A phenylalanine, lying in a loop among charged and polar neighbours, was the only aromatic residue at the binding site on the RNA-binding protein KhpA of Desulfobacula phenolica. The rest of the site spread across strands, helices and further loops, and the binder facing it was an antibody Fv.

Target sequence: MAPPLIRRNEFGMKTITKKIVQVLVDEPELVCVTEICGKNISILELQVSKSDVGKVIGKQGRTANALRIILSAVSAKAKKRVVLEIID

Starting Fv: VH: EVQLVESGGGLVQPGGSLRLSCAASGFIFSRYQMHWVRQAPGKGLEWVAYIIVYWGRAYYADSVKGRFTISADTSKNTAYLQMNSLRAEDTAVYYCARGGLGAGNPGTGFDYWGQGTLVTVSS VL: DIQMTQSPSSLSASVGDRVTITCRASQSIDYDLAWYQQKPGKAPKLLIYSADILQSGVPSRFSGSRSGTDFTLTISSLQPEDFATYYCQQHYAVPYTFGQGTKVEIK

Predicted structure:
């Protein structure tokens, strides 16, 4: 519905997570990432369609682990702790 | 055309309960977030709660957590706010508003709002 | 919670003036900021979303910008119908907090 956003090169961890997951899934319009603000730690809650949960987790959790590694690296650069929770 | 219509406001005593409804039309209800925002008389806007309709997952402001429950019924295209243990400081006009599906994609803020329904909590 | 501090709390300006309202976030919120206009007795109306994108149907005299955690709503040439209270809101992290509002009076 909304037109594609043309933005500067700055993206937060919520946006990065959403963009990566949307490329991995069959129903990208159902990808929802909610950030819950804590004092020193934020929680990213990720929801995808039931049929896409396996694509995000991957065999033996490999895809989810890769995503967490990327977010950990981005967190360290931004000096902000973020925990990813995949809600199924 | 998108419409949101709140109902269920009224006068209630402290400690009482009230359920607000937000009837939605003109869009695919399950694809959106639904929010409640309140405004005390003469004051600014305060976000209260939202629900990701598709998943049924809800989030709340600390000021209402444990007392208010947001829900949605997709068969009726209606969101609800159950308000329990009401206090004088809950007196406000309550608006429902439409958000997007997920924080990143809509980036739209709240593009449609209802007319508001007044809740007065008074002895 | 992310606090949103608006300034000024109120202003008076003449028709045709350039008006600037500022909103500061207490921490980074990316571009996840919206601006709303509210007239007395009415629901808020979305003007700007994603910090700098104009909502459909909103006059082009309204614009938004971001510099770090400082956000600005600009009305390039104030019109009589722009007499209202303006709110910013972050939608980056729960709870999705609003600024305290800026009342614009035409005088």
């Amino acid at each position: 519905m909304a037109p594609p956003l043309i933005r500067r090169n700055e993206f937060g961890m919520k946006t990065i997570t959403k963009k990566i997951v949307q490329v991995l899934v069959d129903e990208p319009e159902l990808v929802c990432v909610t950030e819950i603000c804590g004092k020193n730690i934020s929680i990213l809650e990720l929801q995808v369609s039931k049929s896409d949960v396996g694509k995000v987790i991957g065999k033996q959790g490999r895809t989810a682990n890769a995503l967490r590694i990327i977010l950990s690296a981005v967190s360290a650069k931004a000096k902000k702790r973020v925990v990813l929770e995949i809600i199924d | 055309e998108v419409q949101l219509v709140e109902s269920g406001g009224g006068l209630v005593q402290p400690g009482g309960s009230l359920r607000l409804s937000c009837a939605a039309s003109g869009f695919i209800f399950s694809r959106y977030q639904m929010h409640w925002v309140r405004q005390a008389p003469g004051k600014g806007l305060e976000w209260v709660a939202y629900i990701i309709v598709y998943w049924g997952r809800a989030y709340y402001a600390d000021s209402v957590k444990g007392r208010f429950t947001i829900s949605a019924d997709t068969s009726k295209n209606t969101a609800y706010l159950q308000m329990n243990s009401l206090r004088a400081e809950d007196t406000a006009v309550y608006y429902c508003a439409r958000g997007g599906l997920g924080a990143g994609n809509p980036g739209t803020g709240f593009d449609y709002w209802g007319q508001g329904t007044l809740v007065t909590v008074s002895s | 919670d992310i606090q949103m501090t608006q300034s000024p709390s109120s202003l008076s300006a003449s028709v045709g003036d350039r008006v600037t309202i500022t909103c500061r976030a207490s921490q980074s919120i990316d571009y996840d900021l919206a601006w709303y206009q509210q007239k007395p007795g009415k629901a808020p109306k979305l003007l700007i979303y994603s910090a700098d994108i104009l909502q459909s149907g909103v006059p082009s005299r309204f614009s938004g910008s971001r510099s770090g955690t400082d956000f600005t709503l600009t009305i390039s040439s104030l019109q009589p119908e722009d007499f209202a209270t303006y709110y910013c809101q972050q939608h980056y992290a729960v709870p999705y907090t609003f600024g305290q509002g800026t009342k614009v009076e035409i005088k």

All structures and effects described here were computed, and none was measured by experiment. Numbering is sequential along each chain; binder residues carry the label VH or VL, and unlabelled residues belong to the target. Each variant was compared with the reference, the best design up to that point.

## VL positions 30 and 93

Replacing VL Asp30 with Tyr and VL Ala93 with Tyr enhanced predicted affinity. In CDR-L1, the aspartate had hydrogen-bonded to Thr15 and the Gly12 backbone, whereas the new ring lay against Glu10, Phe11 and Gly12. In CDR-L3, VL Tyr93 extended the alanine's contact with Glu35 to include Cys37. Broader packing probably helped, although the two contributions could not be separated. Both replacements were carried forward.

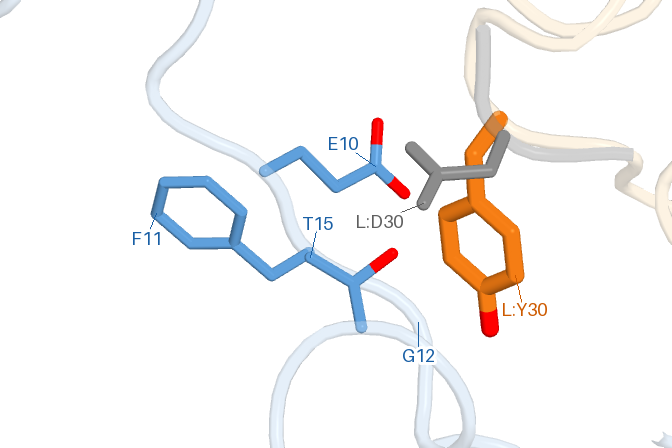
VL Asp30 to Tyr, with the old side chain gray, the new one orange, and target Glu10, Phe11, Gly12 and Thr15 blue. Each close-up shows one of several predicted models, with close polar atoms joined by dashes; only those that persist from model to model count as bonds in the text.

## VH position 104 and VL position 30

The variant combining VH Gly104 to Ser with VL Tyr30 to Asp was predicted to perform worse than the reference. The serine only grazed Glu29. The aspartate recovered its hydrogen bonds but, of the ring's packing partners, kept only Phe11, suggesting that covering this loop mattered more than bonding to it.

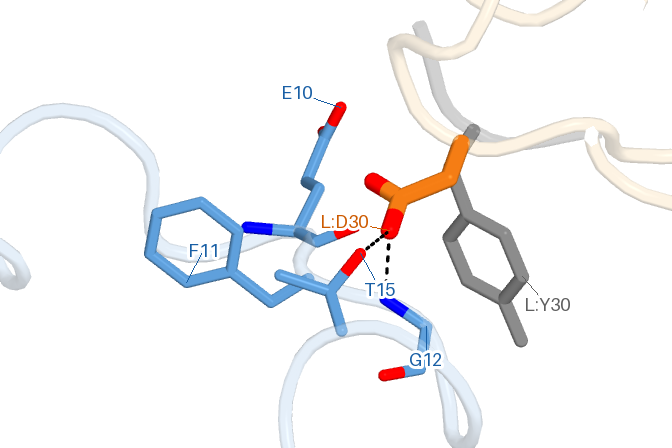
VL Tyr30 to Asp beside Glu10, Phe11, Gly12 and Thr15.

## VH position 106 and VL position 51

In the model, VH Pro106 to Asn with VL Ala51 to Asn looked like an improvement. Neither original residue had made a lasting contact, and the asparagines, in CDR-H3 and CDR-L2, merely brushed Lys18 and Arg8, respectively. The contacts did not explain the gain. Both replacements entered the reference.

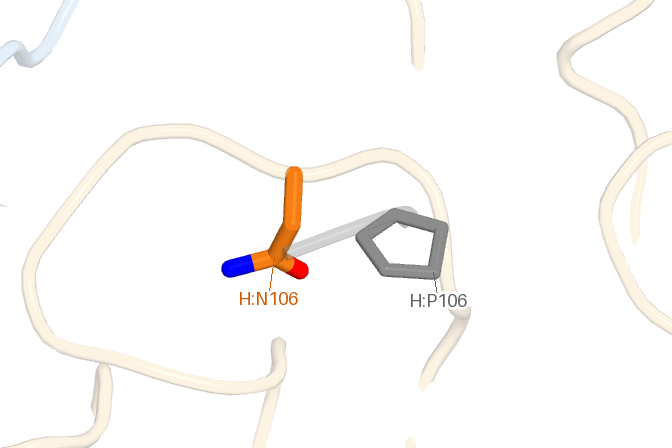
VH Pro106 to Asn, with the old binder overlaid on the new pose and no target residue near enough to draw.

## VH position 57

The computed outcome of VH Arg57 to Asp was a large loss. This CDR-H2 arginine had formed a salt bridge with Glu45 and rested against Gln47 and Ile87. The Fv now adopted a different pose, with the aspartate meeting Gln60. Repulsion between the new carboxylate and Glu45 plausibly disfavored the original arrangement.

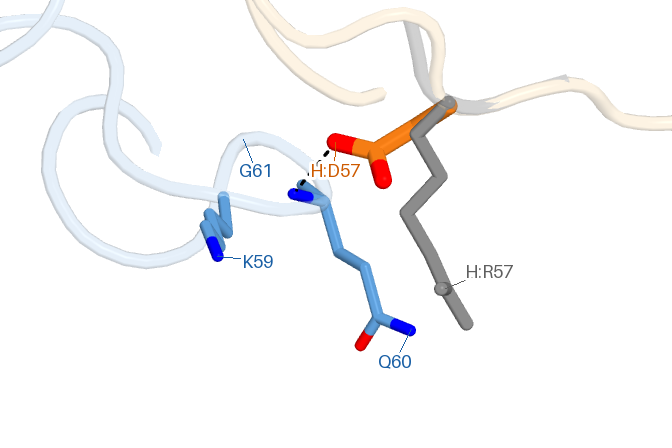
VH Arg57 to Asp near Lys59, Gln60 and Gly61, with the old binder overlaid on the new pose.

## VL position 51

The VL Asn51 to Met replacement was neutral for predicted affinity. Both side chains only skimmed Arg8, and new contacts nearby, including those of VL Tyr31 with Glu10, brought no net benefit. The asparagine stayed.

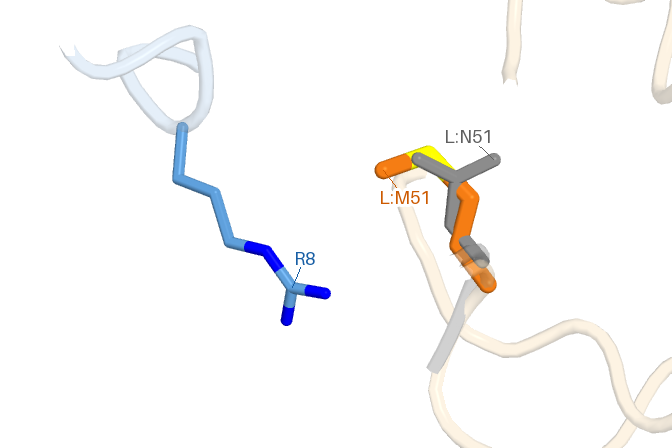
VL Asn51 to Met beside Arg8.

## VH position 55 and VL position 50

The variant carrying VH Trp55 to Ile and VL Ser50 to Tyr performed far worse than the reference in the calculation. The tryptophan had covered Gln47, Val48 and Ser49, and the serine's backbone had hydrogen-bonded to Arg8. The new complex could not be modelled reliably, so lost aromatic packing and crowding near Arg8 both remained conjectures.

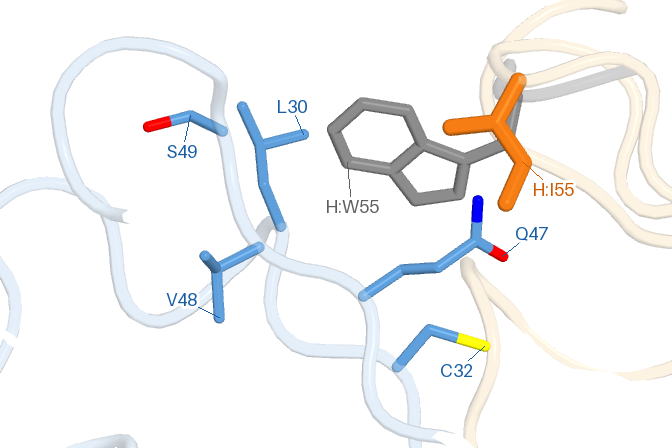
VH Trp55 to Ile, placed on the earlier pose, near Gln47, Val48 and Ser49.

## VL position 94

VL Val94 to Thr appeared to make no real difference to predicted binding. Both residues hydrogen-bonded to Glu35 and Cys37, backbone to backbone. Such pairing needs no side-chain atoms, which probably explained why the similarly shaped threonine was tolerated. Valine was retained.

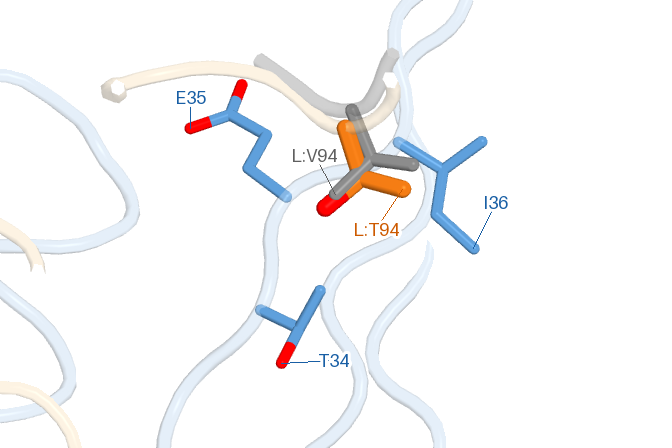
VL Val94 to Thr beside Thr34, Glu35 and Ile36.

## VH position 59 and VL position 30

The predicted result of VH Tyr59 to Phe with VL Tyr30 to His was a loss. Lacking the hydroxyl, the phenylalanine still touched Thr34 and Ile36 but neither bonded to nor packed against Glu45. The smaller histidine ring kept Gly12 while giving up Glu10 and Phe11. Either change could have been responsible.

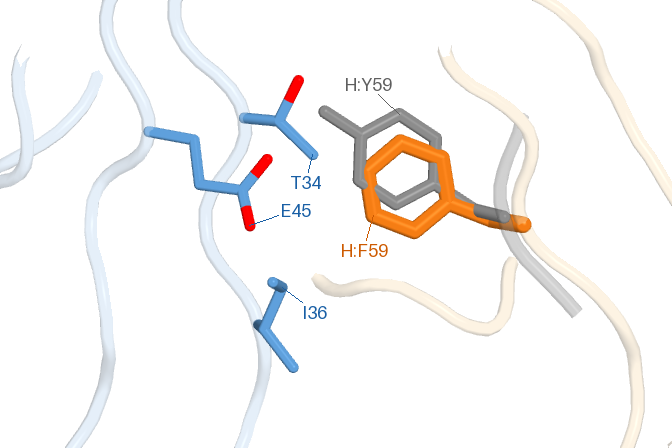
VH Tyr59 to Phe beside Thr34, Ile36 and Glu45.

## VL positions 30 and 31

Together, VL Tyr30 to Gln and VL Tyr31 to Trp reduced predicted affinity. Glutamine touched Gly12 and hydrogen-bonded to its backbone but no longer covered Glu10 or Phe11, while the neighbouring ring moved from Arg8 to Arg7. A polar bond again seemed a poor substitute for the tyrosine, though the tryptophan may have contributed.

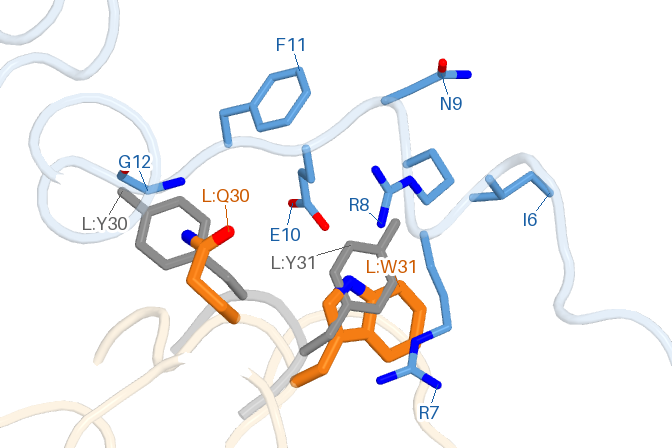
VL Tyr30 to Gln and VL Tyr31 to Trp along the target segment from Ile6 to Gly12.

## VH position 104 and VL position 30 again

With VH Gly104 to Tyr and VL Tyr30 to Gln, the modelled variant fared worse than the reference. The added ring leaned on Lys18, but glutamine again reached only Gly12. In addition, VL Tyr31, VL Ser50 and VL Asp52 lost their interactions with Arg8. The new packing apparently could not offset these losses.

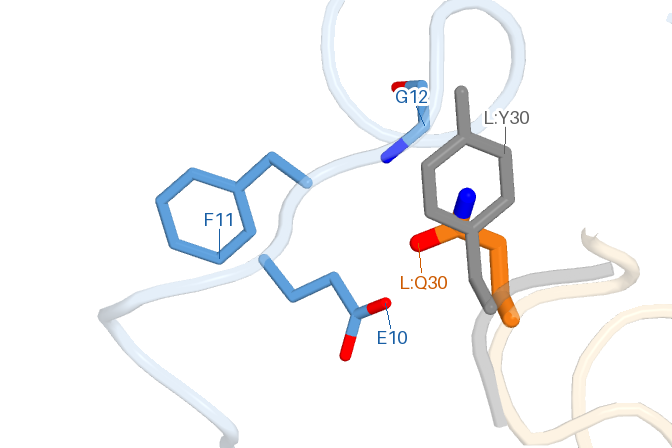
VL Tyr30 to Gln beside Glu10, Phe11 and Gly12.

## VL positions 30 and 93 again

VL Tyr30 to Gln with VL Tyr93 to Asn looked like a large step backward in the prediction. It removed one ring from the Phe11 loop and another that had lain against Glu35 and Cys37 while hydrogen-bonding to Lys80. No dependable pose emerged, so the new contacts were unknown.

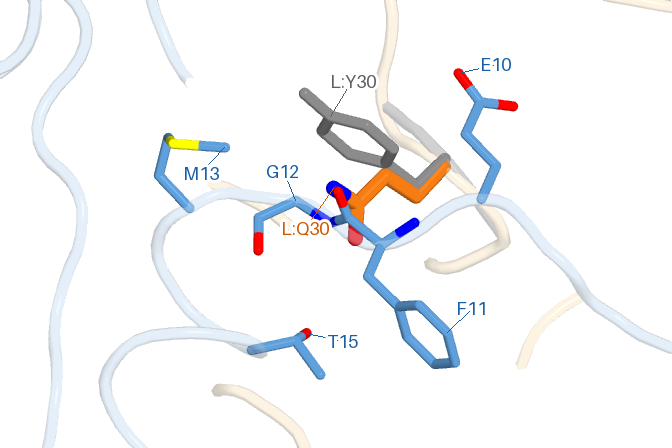
VL Tyr30 to Gln, placed on the earlier pose, near Glu10, Phe11 and Gly12.

## VH position 57 and VL position 28

For modelled engagement of the target, VH Arg57 to Trp with VL Ser28 to Phe brought a large loss. Tryptophan preserved the packing against Gln47 and Ile87 but, being uncharged, could not form the salt bridge to Glu45. The phenylalanine, like the serine, scarcely reached Glu10, making the VH change the likelier cause.

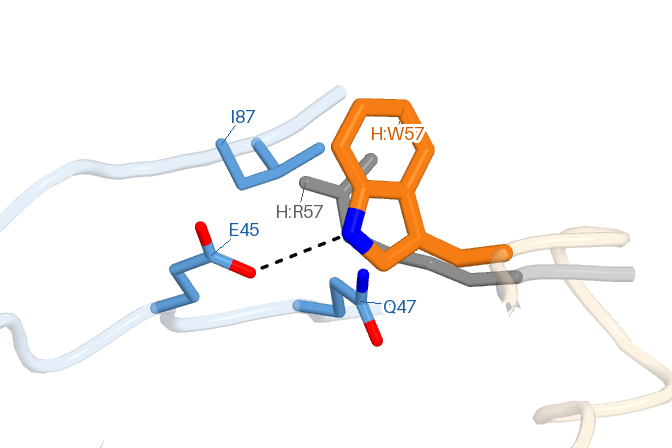
VH Arg57 to Trp beside Glu45, Gln47 and Ile87.

## VL position 93

The VL Tyr93 to Val replacement sharply reduced predicted affinity. Valine still touched Glu35 and Cys37, but the hydrogen bond to Lys80 disappeared, as did those from VL Gln27 to Lys80 and from VL Tyr92 to the Lys14 backbone. This single change suggested that tyrosine's reach and hydroxyl supported a polar network that a short hydrophobic group could not.

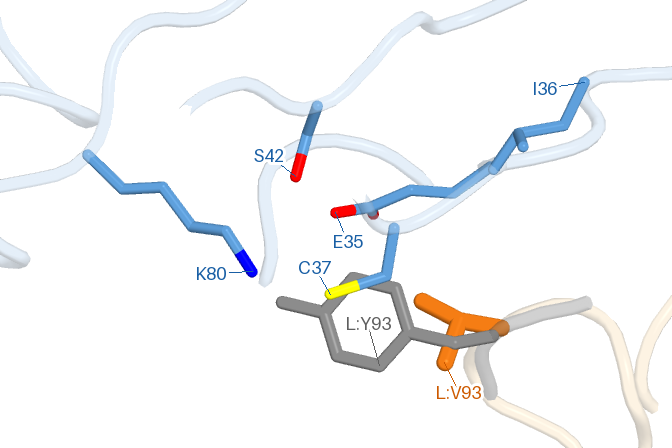
VL Tyr93 to Val near Glu35, Cys37 and Lys80.

## VH position 57 again

On its own, VH Arg57 to Trp was predicted to perform far worse than the reference. Here the tryptophan hydrogen-bonded to Glu45 as well as contacting Gln47 and Ile87. Keeping all the same partners was therefore insufficient, presumably because a neutral donor could not match the arginine's charge.

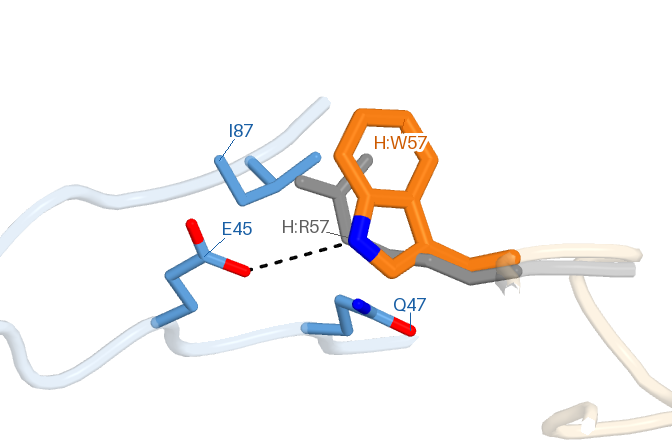
VH Arg57 to Trp with Glu45, Gln47 and Ile87.

## VH position 57 and VL position 93

VH Arg57 to Lys with VL Tyr93 to Ile emerged from the calculation as a major setback. Lysine kept the Glu45 salt bridge and the Gln47 contact but lost Ile87. Isoleucine, like valine before it, offered Lys80 no hydrogen bond. The VL change might have sufficed for the loss, so lysine could not be judged separately.

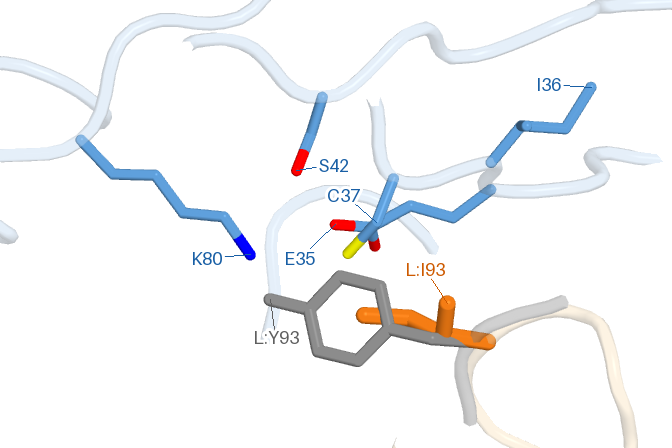
VL Tyr93 to Ile near Glu35, Cys37 and Lys80.

## VL positions 30 and 31 again

The expected effect of VL Tyr30 to Arg with VL Tyr31 to Glu was much weaker engagement. The arginine lay along Glu10 and Gly12 but missed Phe11. The glutamate touched Arg7 and sat close to Glu10, where like charges probably repelled. Arg8 also lost its bonds to VL Ser50 and VL Asp52.

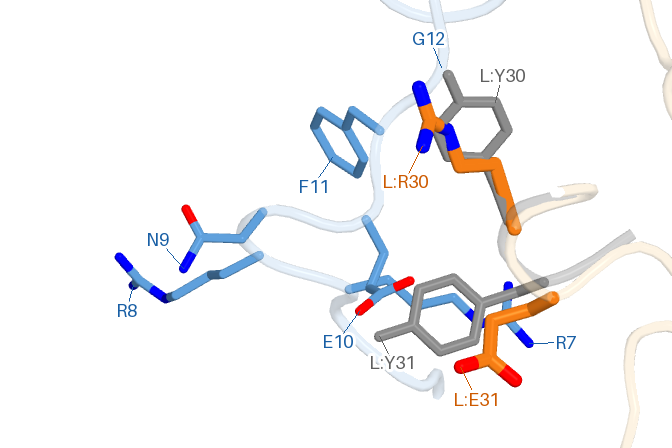
VL Tyr30 to Arg and VL Tyr31 to Glu along the target segment from Arg7 to Gly12.

## VH position 55

The VH Trp55 to Tyr replacement enhanced predicted affinity. The smaller CDR-H2 ring still rested on Gln47 and Val48 and added hydrogen bonds to the backbones of Leu30, Val48 and Ser49. Tyrosine seemed to suit this patch by keeping an aromatic face while offering a hydroxyl to exposed main-chain groups. It was carried forward.

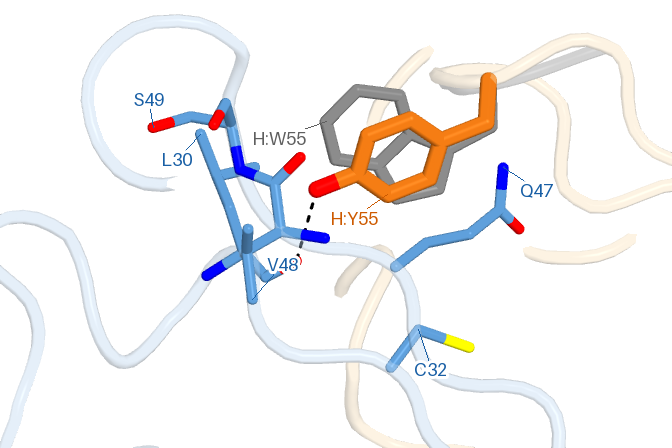
VH Trp55 to Tyr among Leu30, Cys32, Gln47, Val48 and Ser49.

## VH positions 34 and 109

The variant with VH Met34 to Ile and VH Gly109 to Ala was computed to be on par with the reference. Neither position held a stable target contact before or after, and a new contact between VH Leu101 and Cys32 gave no evident advantage. Neither replacement was kept.

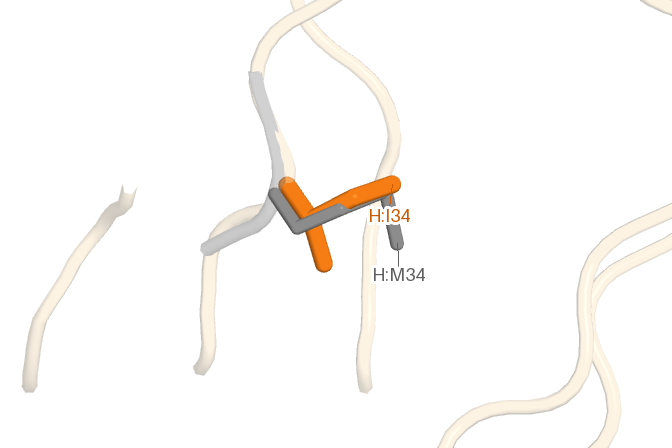
VH Met34 to Ile, with no target residue near enough to draw.

## The resulting design

The best design carried VH Trp55 to Tyr, VH Pro106 to Asn, VL Asp30 to Tyr, VL Ala51 to Asn and VL Ala93 to Tyr. It was predicted to bind far better than the starting Fv, through a confidently modelled interface.

Final Fv: VH: EVQLVESGGGLVQPGGSLRLSCAASGFIFSRYQMHWVRQAPGKGLEWVAYIIVYYGRAYYADSVKGRFTISADTSKNTAYLQMNSLRAEDTAVYYCARGGLGAGNNGTGFDYWGQGTLVTVSS VL: DIQMTQSPSSLSASVGDRVTITCRASQSIYYDLAWYQQKPGKAPKLLIYSNDILQSGVPSRFSGSRSGTDFTLTISSLQPEDFATYYCQQHYYVPYTFGQGTKVEIK

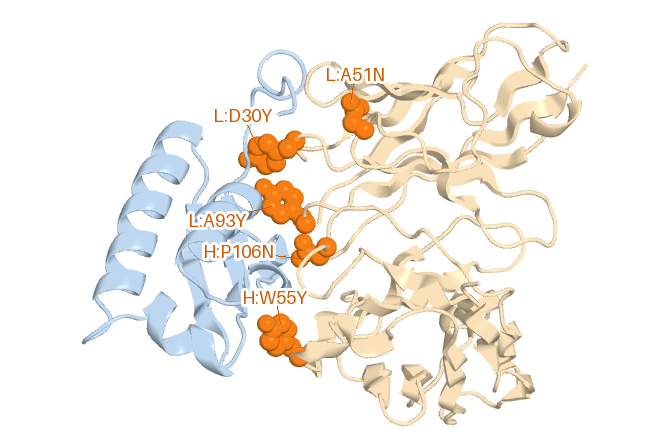
The final complex, with the target pale blue, the binder pale orange and the side chains changed from the start as orange spheres.

In VH, the predictions favored arginine at position 57 to pair with Glu45, and tyrosine at 55 to combine packing with bonds to the target backbone. In VL, they favored tyrosine at 93, spanning Glu35, Cys37 and Lys80, beside backbone pairing at 94 that accepted valine or threonine. VL Tyr30 over the Phe11 loop and VH Tyr59 at Glu45 also appeared preferable, although neither was changed alone. Salt bridges from VL Asp32 to Lys14, VL Asp52 to Arg8 and VL Arg66 to Glu10 accompanied these contacts but were not probed directly.

The predictions argued most clearly against aspartate or tryptophan at VH 57 and a short aliphatic side chain at VL 93. More tentatively, they disfavored replacements that uncovered Phe11, placed an acid beside Glu10 or loosened the hold on Arg8.